# Side-chain swaps in a minibinder against a cystatin domain-containing protein

The target was a cystatin domain-containing protein from Parasitiformes.

Target sequence: MPMCGSTGSVKPVDDECRDVLGRVREGCEEKAGKKFEYFEPIHYKTQLVNGINFFIKVKIADNDYLHVRAHKSFQDEVTLWGIQQSKILEEEVHYFD

Starting binder sequence: DAEAAAAERLLSPEERATLAEVRAGYEEAVRKAESPARIRRLIRSWERGLVYIQDEISPNLWLAVRGVTEENIALLRRKLAALEQ

Predicted structure:
Amino acid sequence: MPMCGSTGSVKPVDDECRDVLGRVREGCEEKAGKKFEYFEPIHYKTQLVNGINFFIKVKIADNDYLHVRAHKSFQDEVTLWGIQQSKILEEEVHYFD
Amino acid sequence: DAEAAAAERLLSPEERATLAEVRAGYEEAVRKAESPARIRRLIRSWERGLVYIQDEISPNLWLAVRGVTEENIALLRRKLAALEQ
């Protein structure tokens, strides 16, 4: 699919971010191989595609972060595309495949 | 509307392809929406999405996407009214 939009500016967590993240939490746990006691979004970016990509930085423990990529379709369906583990707070969240 | 139509004529080929995909996605969602709750959720989702993408794309593409979004929201509102009769 053509991707015309760049990733947008970093956004503070809001209800949209929490909704998307909540829908993919179980997938994130499955990919990481563990249940998360803490799962707190920090900030995120979006990207217009066929729908909207979400790139979310998530705290799972002190000094332990995920970067999460999810897709929300125009039909309001959310799927998890992947995670990157072992991130630190200072790493910029950005596009990854 | 005239502003969206004018903006659409100024899109690059890549932007035009993106708009076509957005339009197709909205049209499919309108066809599939069969309950008032679903329709209201789609309208809210699309209105919020339009705000969030504004700084990601060109002004002309945003105006064109806004036009298609508003057109399809109007279709959803008509469908909602019919379902609630």

All structures, and all verdicts on whether a swap helped, hurt or left binding alone, were computed rather than measured.

Design 1. The binder's second helix received a swap of E to Q at position 14. Predicted binding was essentially unchanged. E14 had rested against target C4, whereas the neutral Q14 found no lasting partner, so that contact appeared dispensable. The starting sequence remained the best design so far.

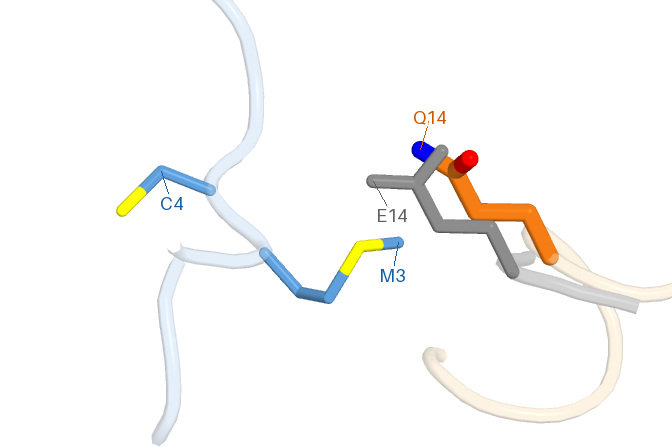
E to Q at position 14 near target M3 and C4, with the old side chain gray, the new one orange and target residues blue. Throughout, dashed lines are the polar contacts of just the one model drawn; the text counts only contacts that most of the models share.

Design 2. V to L at position 22, in the second helix, was paired with E to A at position 56, in the third. The model saw no real difference, and neither swap was kept. L22 met target F74 as valine had. Alanine gave up the glutamate's salt bridge to target K11 and hydrogen bonds to S6, T46 and L48. Binder D55 took over the pairing with K11, which may have softened the loss.

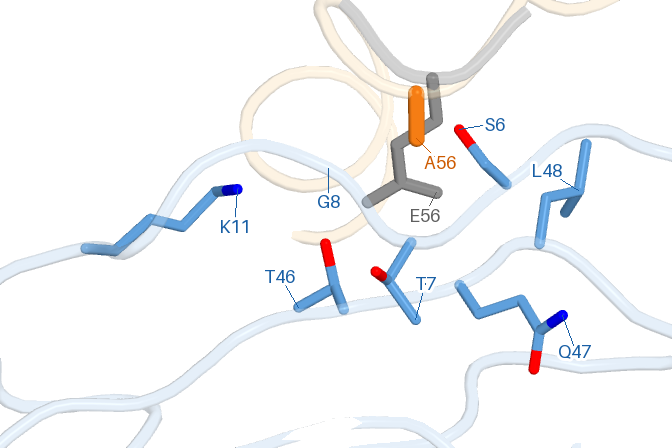
E to A at position 56, with target S6, K11, T46 and L48.

Design 3. A swap of G to L at position 49, in the third helix, brought a predicted gain. Glycine had only grazed target I52, while leucine lay against both I52 and F74. It probably filled a vacant hydrophobic space, and leucine also generally favors a helix more than glycine does. This became the best design so far.

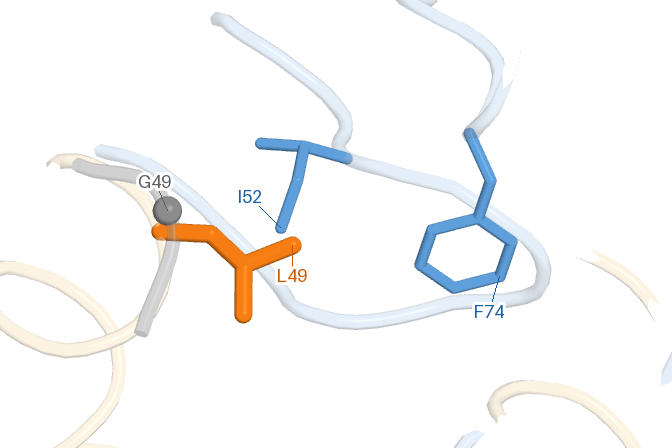
G to L at position 49, with target I52 and F74.

Design 4. T to F at position 18, in the second helix, came with Y to H at position 52, in the third. The pair was far less likely to bind, by the model, and was dropped. F18 extended threonine's contact with target C4 to L48 and V49. H52 stayed against target K11 and T46, added Y44 and hydrogen-bonded to E16. These richer contacts did not explain the loss.

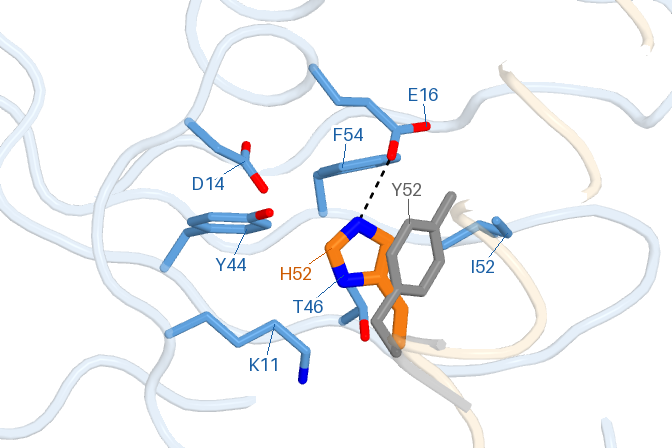
Y to H at position 52, with target K11, E16, Y44 and T46.

Design 5. The swaps were E to S at position 28, in the second helix, and L to Y at position 49. A large predicted loss ruled them out. Position 28 hardly reached target Q75 in either form. Y49 kept leucine's partners and added target L48, but binder D55 and E56 lost hydrogen bonds to the backbone at target S9 and S6. The bulkier ring may have displaced the helix, although it was never tested alone.

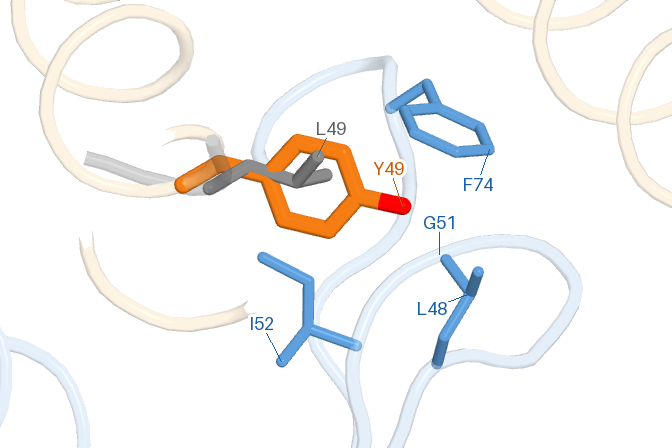
L to Y at position 49, with target L48, I52 and F74.

Design 6. Tried by itself, T to F at position 18 gave a predicted loss and was discarded. The ring touched target C4 and L48, but hydrogen bonds from binder G25 to target Q75 and from binder D55 to target S9 disappeared. Extra bulk here seemed to disturb the fit elsewhere. The decline was smaller than in design 4, suggesting that H52 had added to that loss.

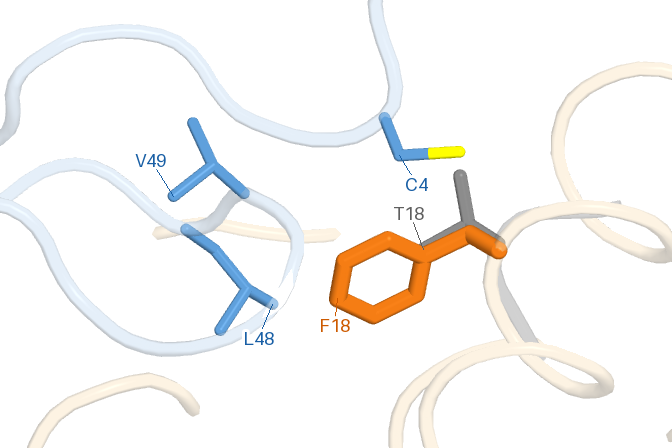
T to F at position 18, with target C4, L48 and V49.

Design 7. With E to I at position 56, the binder was less likely to bind, by the model, and the swap was rejected. Glutamate had hydrogen-bonded to target T46 and the backbone of S6 and L48. Isoleucine lay against T7, G8, Q47 and L48 without those bonds, and binder I57 lost touch with target L48. Since alanine had been tolerated in design 2, a branched, greasy group against polar backbone may have mattered more than the missing bonds.

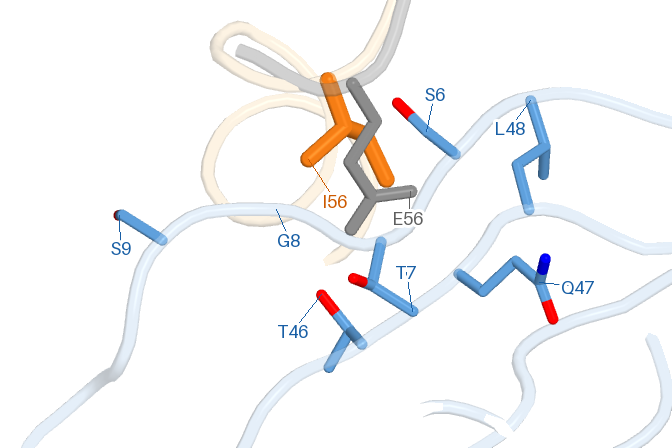
E to I at position 56, with target T7, G8, Q47 and L48.

Design 8. The next swap, E to N at position 56, also led to a predicted loss and was left behind. The shorter, neutral asparagine still bonded to target T46 and found the backbone of G8, but lost the links to S6, Q47 and L48. Polarity alone evidently did not reproduce the glutamate's fit.

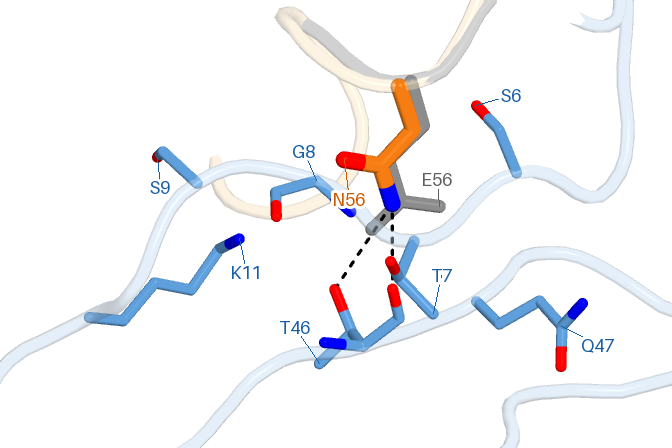
E to N at position 56, with target S6, G8, T46 and Q47.

Design 9. Y to H at position 26, in the second helix, accompanied E to Q at position 56. Predicted binding fell, and neither was retained. H26 still met target F74, but binder L49 no longer did. Q56 preserved hydrogen bonds to target T46 and L48 while losing the backbone link to S6. Either change could have been responsible.

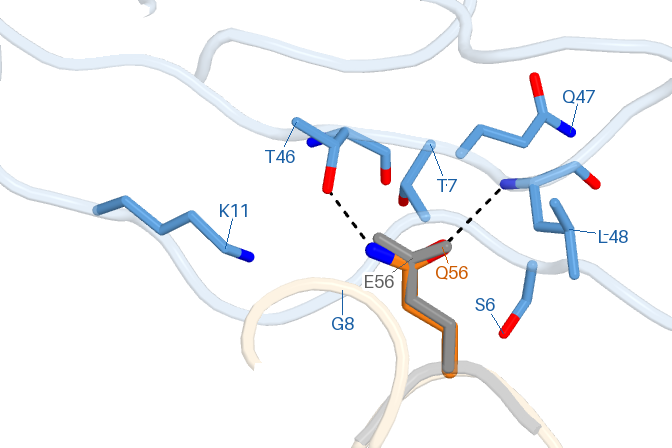
E to Q at position 56, with target S6, T46, Q47 and L48.

Design 10. In the third helix, L to K at position 42 made the design less likely to bind, by the model, so leucine stayed. Both side chains leaned on target Q75, but with lysine present, binder L49 lost contact with target F74. A flexible, charged residue may have supported this hydrophobic region less well.

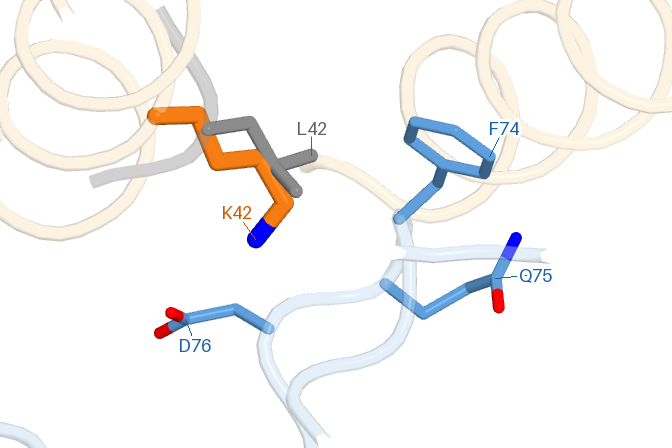
L to K at position 42, with target F74, Q75 and D76.

Design 11. G to S at position 25, in the second helix, was combined with E to Q at position 56. The result was a predicted loss, and design 3 remained the best design so far. S25 kept the backbone hydrogen bond to target Q75, added one to N50 and touched F74. Q56 again lacked the link to target S6. Its recurrence cast suspicion on glutamine without isolating it.

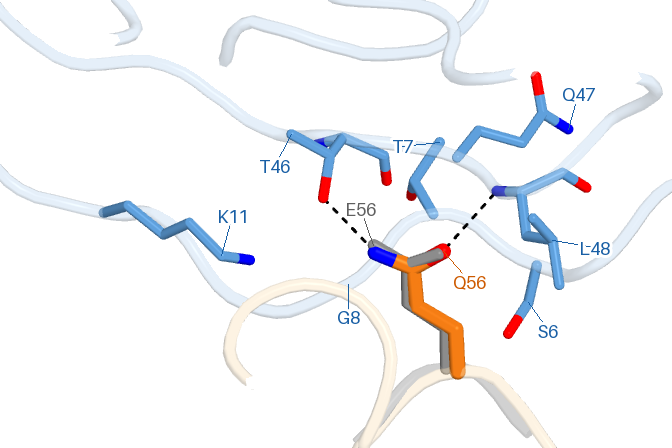
E to Q at position 56, with target S6, G8, T46 and L48.

Design 12. E to D at position 21, in the second helix, and D to K at position 55, in the third, together lowered predicted binding and were set aside. D21 still touched target N50. K55 abandoned the aspartate's contact with target G8 and hydrogen bonds to S9, while neighboring E56 lost its bonds to S6 and L48. A positive charge near target K11 was plausibly unfavorable.

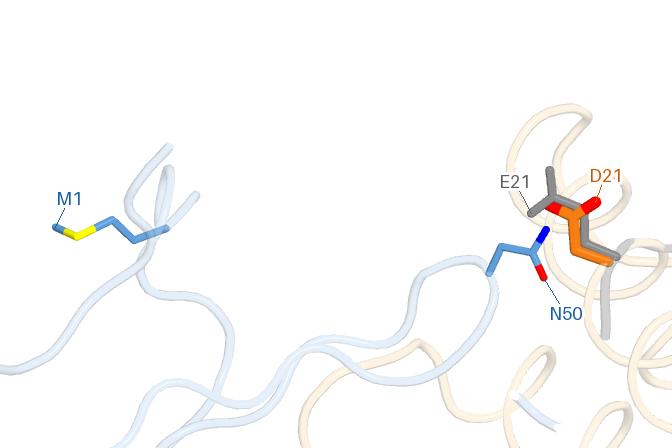
E to D at position 21, with target M1 and N50.

Design 13. The third helix took R to Y at position 48 and D to L at position 55. This design was less likely to bind, by the model, and went no further. Y48 rested on target E16 but could not replace arginine's salt bridge to D14. L55 had no way to maintain the side-chain hydrogen bonding to target S9 and made no stable contact. Both swaps removed polar partnerships, so their costs could not be separated.

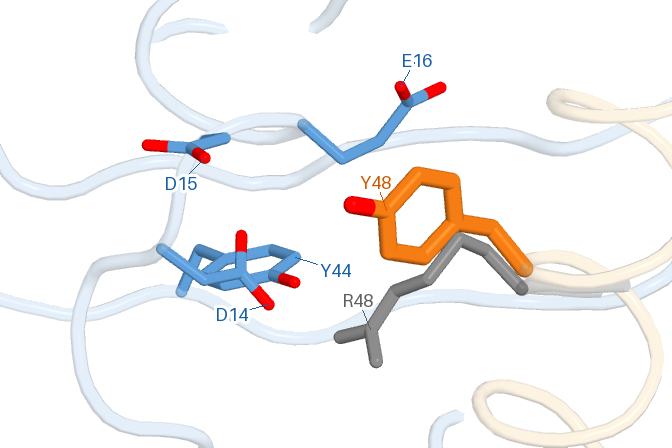
R to Y at position 48, with target D14 and E16.

Design 14. E to M at position 21 and Y to I at position 52 produced a predicted gain. Methionine kept the contact with target N50 and reached V49, a suitable neighbor for its nonpolar chain. The binder's new I52 retained tyrosine's partners, target K11, E16 and T46, and added F54 and a backbone hydrogen bond to K11. Binder D55 also paired with K11, though E56 lost its backbone link to target S6. Both swaps, whose shares were unresolved, entered the best design so far.

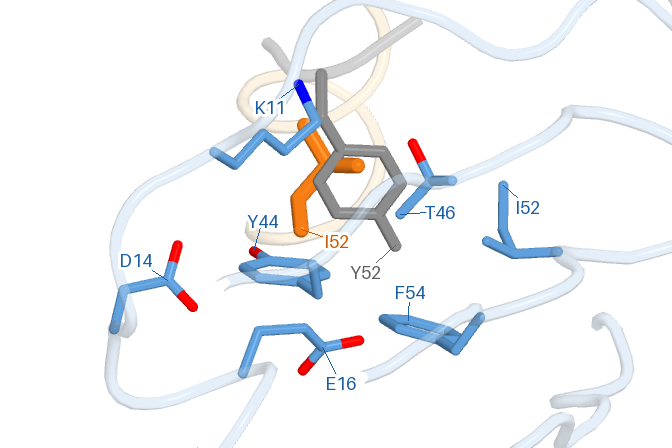
Y to I at position 52, with target K11, E16, T46 and F54.

Design 15. I to H at position 52 was joined by D to E at position 55. The model rated this design more likely to bind, and it became the best design so far. H52 traded target F54 for Y44 and I52 and hydrogen-bonded to E16. The longer E55 held the salt bridge to target K11 while also touching G8 and bonding to S9, and E56 regained its link to S6. Histidine had made similar contacts in design 4, so its value may have depended on its neighbors, or E55 may have supplied the gain.

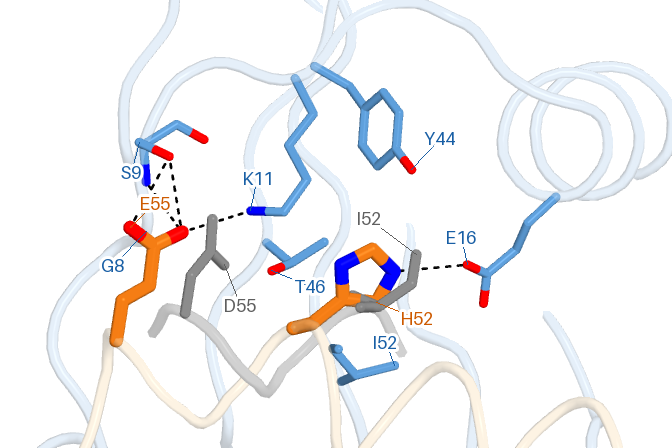
I to H at position 52 and D to E at position 55, with target S9, K11, E16 and Y44.

Design 16. E to D at position 55 and E to Q at position 56 ended in a predicted loss and were not adopted. D55 still bonded to target S9 but lost the salt bridge to K11, and Q56 let go of S6. Binder R48 also lost its salt bridges to target D14 and E16. Shortening one acid and neutralizing the other apparently loosened the surrounding polar network.

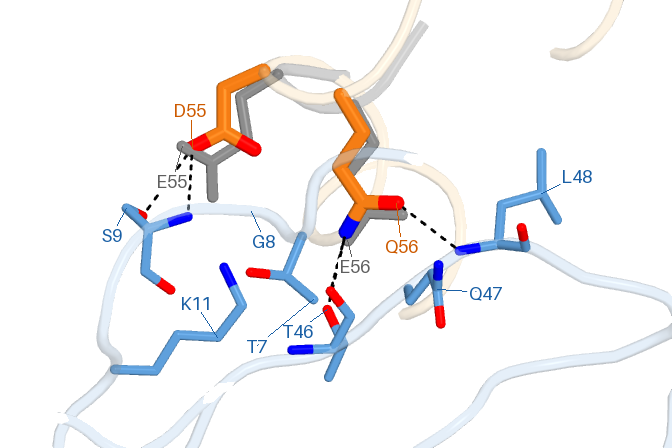
E to D at position 55 and E to Q at position 56, with target S9, K11, T46 and L48.

Design 15 was the best overall, carrying M21, L49, H52 and E55. It showed a large predicted gain over the start, and its interface was modelled with confidence.

Final binder sequence: DAEAAAAERLLSPEERATLAMVRAGYEEAVRKAESPARIRRLIRSWERLLVHIQEEISPNLWLAVRGVTEENIALLRRKLAALEQ

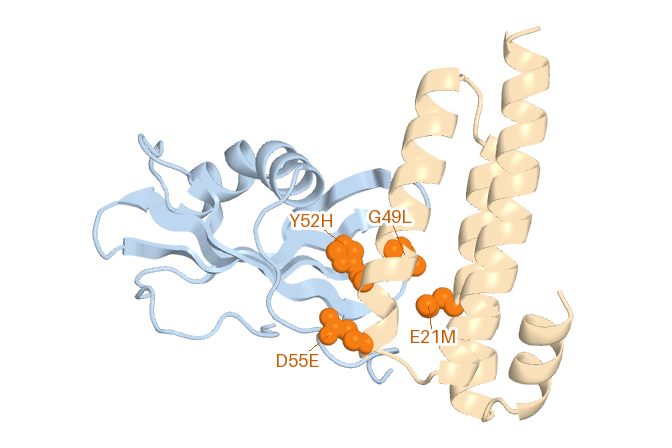
The final complex, with the target pale blue, the binder pale orange and side chains that differ from the start as orange spheres.

The predictions favored a hydrophobic cluster around target F74, formed by binder M21, V22, Y26 and L49, with L42 against target Q75 and I53 against target L48. Leucine in place of glycine at position 49 was the only gain traced to a single swap. Binder R38 and W46 hydrogen-bonded to the target backbone at Q75 and F74, and R41 paired with target D19 and D76, but these positions were never varied.

On the polar side, the predictions favored arginine at position 48 facing target D14 and E16, and glutamates at 55 and 56, the first engaging target S9 and K11 and the second S6, T46 and L48. Histidine at 52 was favored only in the company of M21 and E55. The model disfavored phenylalanine at 18, lysine at 42, and isoleucine or asparagine at 56, although alanine there was tolerated alongside L22. On the weaker evidence of paired swaps, it also argued against tyrosine at 48 or 49, lysine or leucine at 55, and glutamine at 56.